# Side-chain recognition between a minibinder and a Sigma-70-like protein

The starting design was an 88-residue minibinder that laid its first and fourth helices against a Sigma-70-like protein from Thermomonosporaceae.

Target sequence: MGEDMRTWLPAPSPEMVRAARAYLTPRYATGADQVLWDLIEHPLPDLDAIDAVLAASDRAQRGPGDQPQPMEVAAALVVLEAARLDMDQTEARLLDAAQASAMGWEQIAAILGLTVEEAKERHQQLKPRLDEPVAHVLPPRPHGQTHRPRAVTRTGDR

Starting design: SAEAEKRFRRAAYYVRAYIRSLANDEEIEIVDEAFDKIMAMDPEDALEYIEKKHDAAKKADPDSAIYRFYFLMKNVYKIYLKEEAEEQ

Predicted starting complex, target first:
Amino acid sequence: MGEDMRTWLPAPSPEMVRAARAYLTPRYATGADQVLWDLIEHPLPDLDAIDAVLAASDRAQRGPGDQPQPMEVAAALVVLEAARLDMDQTEARLLDAAQASAMGWEQIAAILGLTVEEAKERHQQLKPRLDEPVAHVLPPRPHGQTHRPRAVTRTGDR
Amino acid sequence: SAEAEKRFRRAAYYVRAYIRSLANDEEIEIVDEAFDKIMAMDPEDALEYIEKKHDAAKKADPDSAIYRFYFLMKNVYKIYLKEEAEEQ
């Protein structure tokens, strides 16, 4: 009953994830990272934002620096759950690909460090995650837009 | 200096990954070759090379992935050099 309860809980909404990314980026991006991500209008990558919050916490434990604010840690947890969804979706796709490539469950299980029955169960638990909505990191593209971003300001829609 | 270089290298590899997600196969080949050259150059030479290629690519096609690559690399490299100079 309480076993593996995490695999049944959905990730935070895409809107919540985008808000968490927007909250962390201006607080933690610096130097070349700040320049890059600002120029391409992309938040800090999820793992970089998480690492930055953890590094701040580590510094506070070793010295006089302040702990990250509770909202910063909460935002990092929201981002972490989005990253977990991405990893789970990726694993589900790789397990499908392994089967399409005629890998047997014994080989799959050995790679995952699981029994055959555990590997099959994991695959079944992961597959529904493929249907969960994903928070896009860039704005939705207008109809007919190329895949290449243009060096044009988008402020004011004019 | 070690931290500035680490941030620069991370940003540069992200630039390449970002441009590769947008570029066609021909553009990817050009960008990968240019990236390898830039990352192997001494800093003084690298920025001059990037600025020259940036200007040429802008003139040729300012909507191209190649121009966008050099635009991003130019800005990332300039900040890196500024941070290196301030750490002296």

On binder helix 1, A11, Y14, V15 and Y18 covered a largely nonpolar target surface formed by A32, L36, W37, I40 and P45. Binder R7 rested on target T30, R10 formed a salt bridge with target D33, and Y14 hydrogen-bonded to target D48. From helix 4, F71, L72 and N75 gathered around target L39, V76 met target L36, and I79 lay over target G31, A32 and V35.

All structures and changes in binding described here were computed, and none was checked by experiment.

## A11G/A65L

The paired substitution A11G/A65L was predicted to be damaging relative to the start. Binder A11 had fitted against target A32 and L36, whereas A65, on helix 4, had no lasting contact. Glycine removes a packing methyl group and tends to loosen helices, but the variant could not be placed reliably, and neither substitution was tested alone.

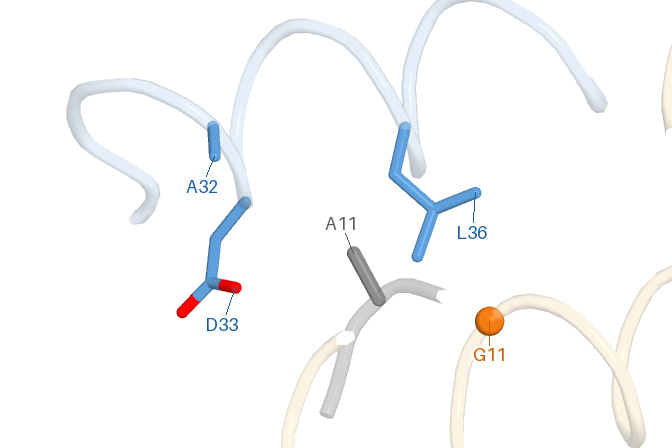
A11G beside target A32, D33 and L36, with the old side chain in gray, the new one in orange and target residues in blue. The close-ups each come from a single predicted structure, whose polar contacts are dashed; some don't hold up in repeat predictions, and the text doesn't count them.

## S64K

S64K scored below the starting design. The serine lay in a binder loop with no consistent hold on the target, and the lysine variant gave no dependable pose, so the contacts left the loss unexplained.

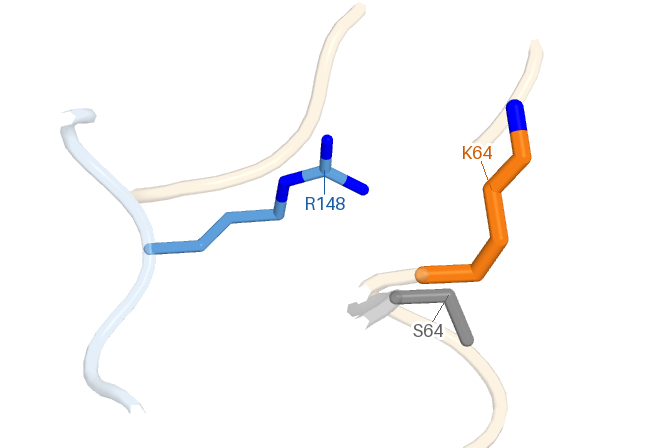
S64K and target R148, with the variant laid onto the earlier design's pose.

## R9I/V15I

Together, R9I/V15I were expected to help, and this became the best design so far. Both sites lay on helix 1. Position 9 made no stable target contact before or after, while I15 kept the contact of V15 with target L36 in a shifted pose. Isoleucine's extra carbon may have improved that packing, although the gain could not be assigned to either substitution.

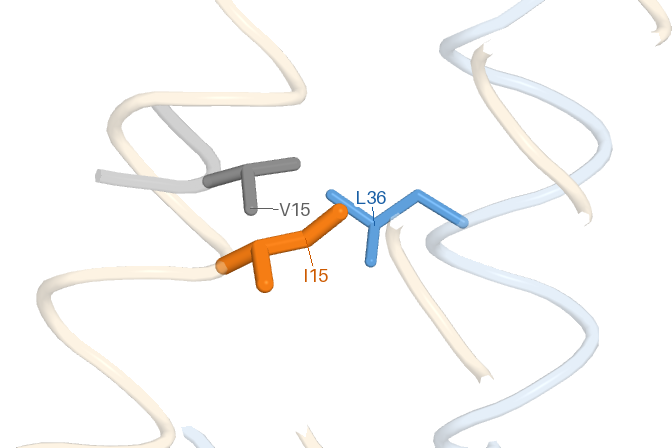
V15I next to target L36.

## K78E

Adding K78E was predicted to be advantageous, and R9I/V15I/K78E became the best design so far. Neither lysine nor glutamate at this helix 4 site engaged the target steadily. The binder shifted and its L22 lost contact with target P142, which did not account for the improvement. The charge reversal may have acted indirectly.

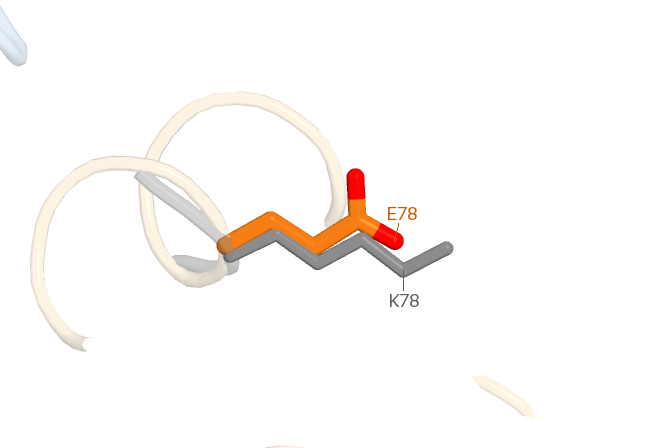
K78E, with no target residue near enough to draw.

## R20F

R20F was predicted to be tolerated, scoring about level with the best design so far, and was not retained. The pose moved, but neither side chain at this helix 1 position had a regular target partner, which may explain why so different a residue mattered so little.

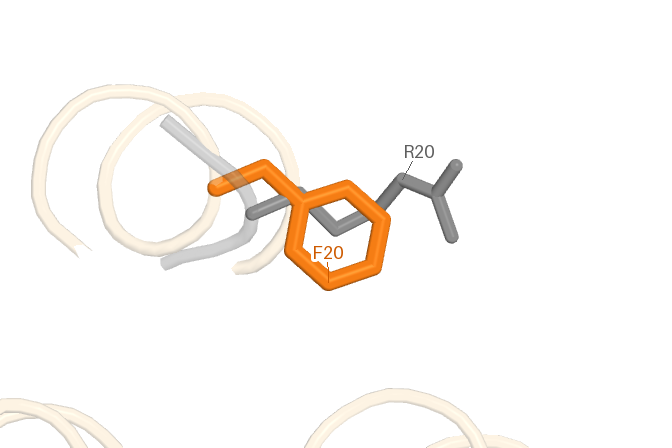
R20F, with no target residue within drawing range.

## R68M

The R68M design scored far below the best so far. On helix 4, R68 had only grazed target L39 and I40. In the shifted complex, methionine lay against target A151 and V152, and binder Y14 gained contact with target L36. These added contacts did not explain the drop; the arginine's charge may have favored the earlier arrangement.

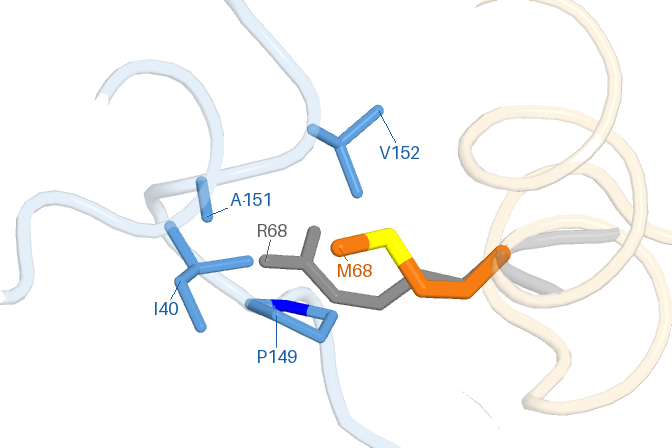
R68M with target I40, P149, A151 and V152, the old binder laid onto the new pose.

## R10K

R10K was expected to hurt severely, despite preserving the positive charge. The helix 1 arginine had formed a salt bridge with target D33, whereas lysine paired with target D48 as the binder moved. Charge alone therefore seemed insufficient, perhaps because arginine's longer reach and broad guanidinium group suited D33 better.

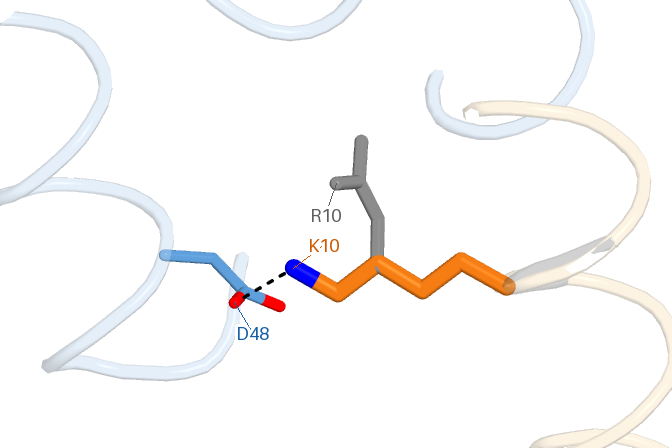
R10K and target D48, with the old binder superimposed on the new pose.

## R10D

R10D was predicted to be highly damaging. The salt bridge to target D33 disappeared, and aspartate found no replacement partner. As the pose shifted, binder Y14 traded packing on target P45 and D48 for L36, binder V76 left target L36, and binder I79 gained target A32. Repulsion from the target's aspartates plausibly compounded the loss of arginine.

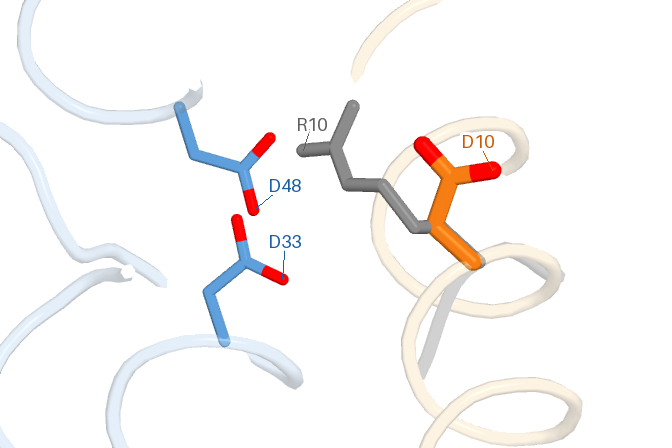
R10D shown with target D33 and D48.

## A11M/E83Q

With A11M/E83Q, the design scored far below the best so far. Binder A11 had nestled against target A32 and L36, while E83, on helix 4, had brushed target G31 and A32. No trustworthy pose emerged for the variant. Methionine may have crowded a space suited to alanine, but the loss of charge at position 83 could also have been responsible.

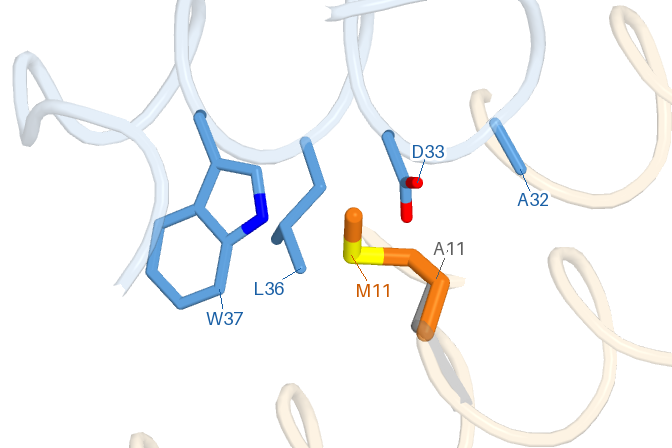
A11M among target A32, D33, L36 and W37, with the variant placed on the earlier design's pose.

## E83S

The single substitution E83S was expected to hurt greatly. Glutamate's marginal contact with target G31 and A32 offered little explanation, and the serine variant's placement was uncertain. Both designs that removed this negative charge fared badly, which suggested a role for it and cautioned against blaming A11M alone for the preceding result.

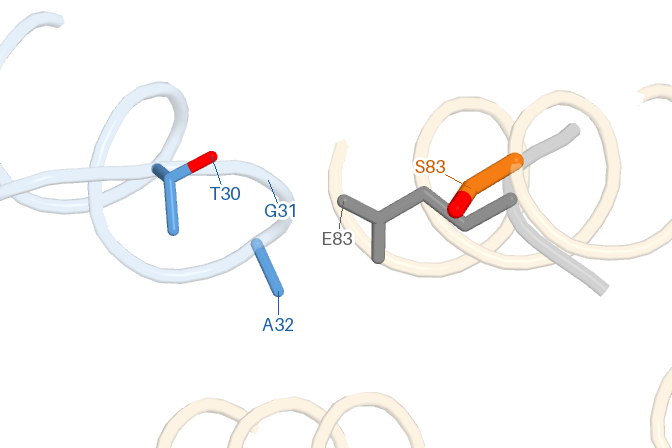
E83S near target T30, G31 and A32, with the variant overlaid on the earlier design's pose.

## L72G

L72G was predicted to be severely damaging. The leucine had extended from helix 4 onto target L39 and I40, and without it the model settled on no convincing complex. Glycine probably left this hydrophobic patch uncovered and may also have destabilized the helix.

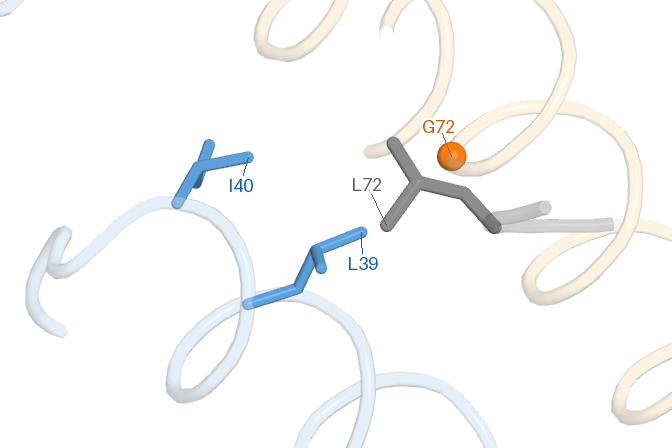
L72G opposite target L39 and I40.

## N75M

N75M scored below the best design so far. Methionine, like asparagine before it, leaned from helix 4 against target L39, although the pose shifted. A more hydrophobic partner for that leucine thus brought no predicted benefit, suggesting that asparagine's compact shape or polar amide mattered.

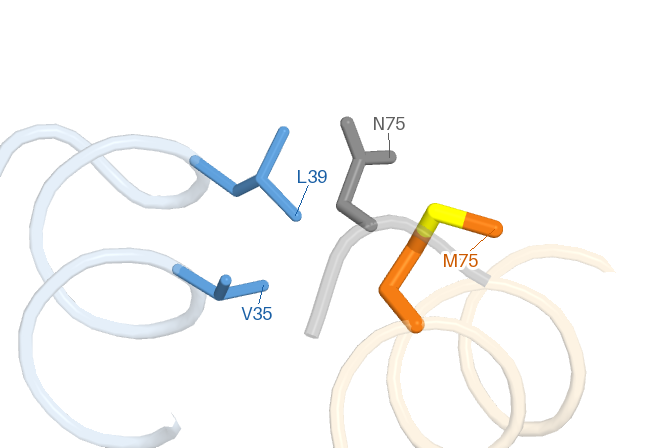
N75M alongside target V35 and L39.

## I15F

I15F was expected to hurt. Where isoleucine had contacted target L36, the aromatic ring spread across L36, W37, L39 and I40, but the rest of helix 1 was repositioned. Binder R10 gave up its salt bridge with target D33 to lie against P45 and D48, binder R7 left target T30 to pair with D33, and binder A11 lost target A32. The ring's bulk seemed to cost its neighbors more than its own packing repaid.

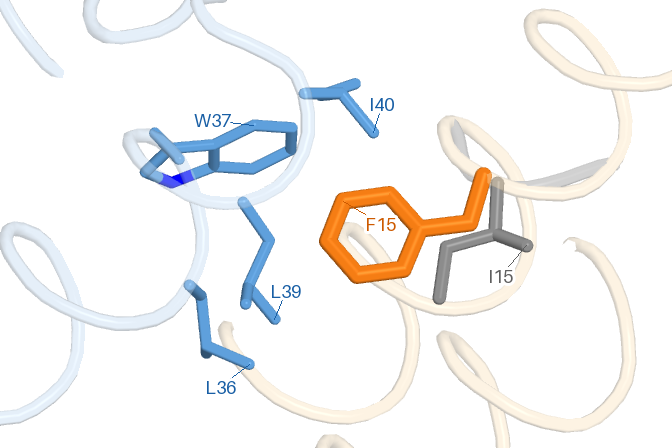
I15F with target L36, W37, L39 and I40, the old binder laid onto the new pose.

## N75V

The N75V substitution was predicted to be strongly damaging. Asparagine had rested on target L39, but the valine's contacts could not be established. Valine lacks the amide, as methionine does, and it also branches close to the backbone, which may have made it the more awkward fit in this helix.

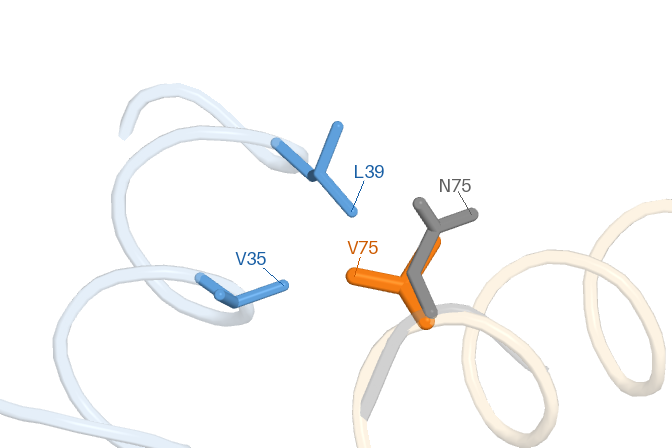
N75V near target V35 and L39, with the variant set onto the earlier design's pose.

## I79N

The design carrying I79N scored below the best so far. Asparagine kept this helix 4 position's contacts with target G31 and V35 and added a hydrogen bond to the backbone of target A32. Meanwhile, the pose shifted and binder R7 lost its packing against target D33. The new bond may not have offset the cost of stripping water from an amide and giving up a hydrophobic side chain.

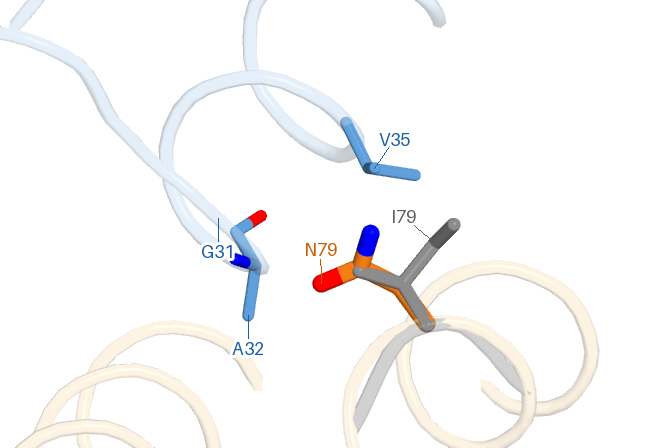
I79N beside target G31, A32 and V35, with the old binder superimposed on the new pose.

## F8L

F8L was predicted to be advantageous and was carried into the best design so far. Both phenylalanine and leucine only skimmed target A32 from helix 1, so direct contact did not explain the gain. The binder adopted a different pose, possibly because the smaller side chain changed how its helices packed together.

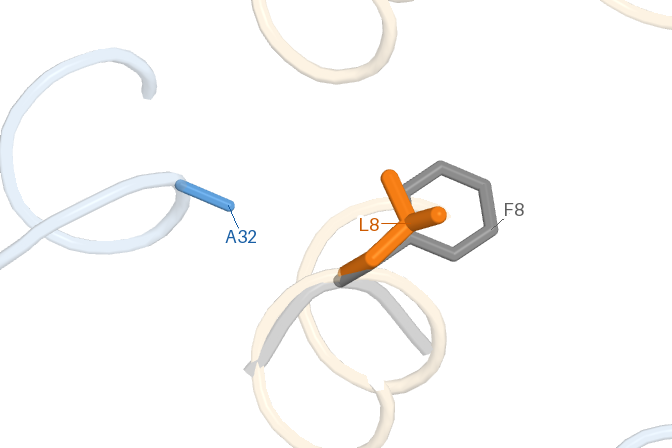
F8L and target A32, with the old binder laid onto the new pose.

## Y13H

Y13H was predicted to be tolerated, scoring about the same as the best design so far, and was not kept. The helix 1 tyrosine had lain against target Q145, while histidine held no lasting contact in the shifted pose. That contact with a polar loop residue apparently contributed little.

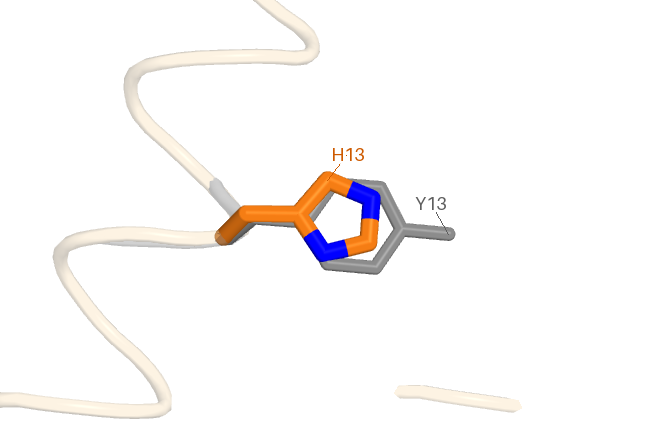
Y13H, with the old binder overlaid on the new pose and no target residue close enough to draw.

## F8L/R9I/V15I/K78E and what the target favors

The best design overall carried F8L/R9I/V15I/K78E and scored far above the start.

Final design: SAEAEKRLIRAAYYIRAYIRSLANDEEIEIVDEAFDKIMAMDPEDALEYIEKKHDAAKKADPDSAIYRFYFLMKNVYEIYLKEEAEEQ

Its confidently predicted interface still centered on helices 1 and 4. Binder R10 now formed salt bridges with both target D33 and D48. Helix 1 also met a loop near the target's C terminus, where E5 paired with target R148, K6 touched target T146, and I9 lay along target T146, H147 and R148.

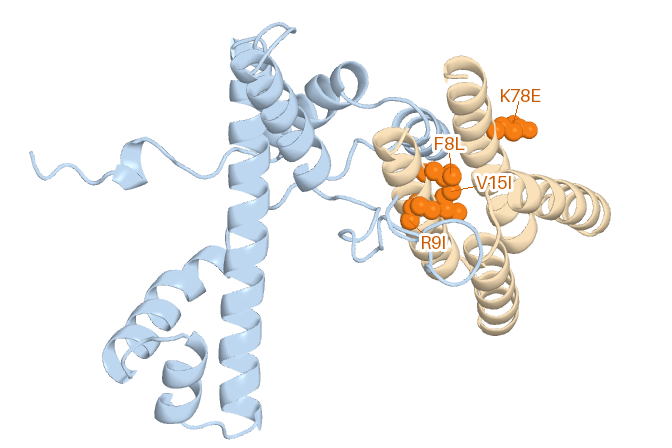
The final complex, with the target in pale blue, the binder in pale orange and side chains that differ from the start as orange spheres.

The predictions favored a closely fitted nonpolar face over target A32, V35, L36, L39 and I40, with leucine at binder position 72, isoleucine at 79 and a medium-sized aliphatic residue at 15. Alanine seemed to suit position 11, although it was changed only in paired substitutions. Binder Y14, Y18, F71 and V76 completed this face but were never varied. Among the binder's polar residues, the predictions favored arginine at 10 facing the target's aspartates, asparagine at 75, and retention of R68 and E83 despite their light contacts. Leucine at 8 and glutamate at 78 were preferred for reasons that appeared indirect, while positions 13 and 20 tolerated the replacements tried.

The changes to avoid, by these predictions, were glycine in the packing face, aromatic bulk at 15, lysine or aspartate at 10, methionine or valine at 75, and a polar amide at 79. Extra contacts were a poor guide to predicted binding when they came at the expense of the existing fit.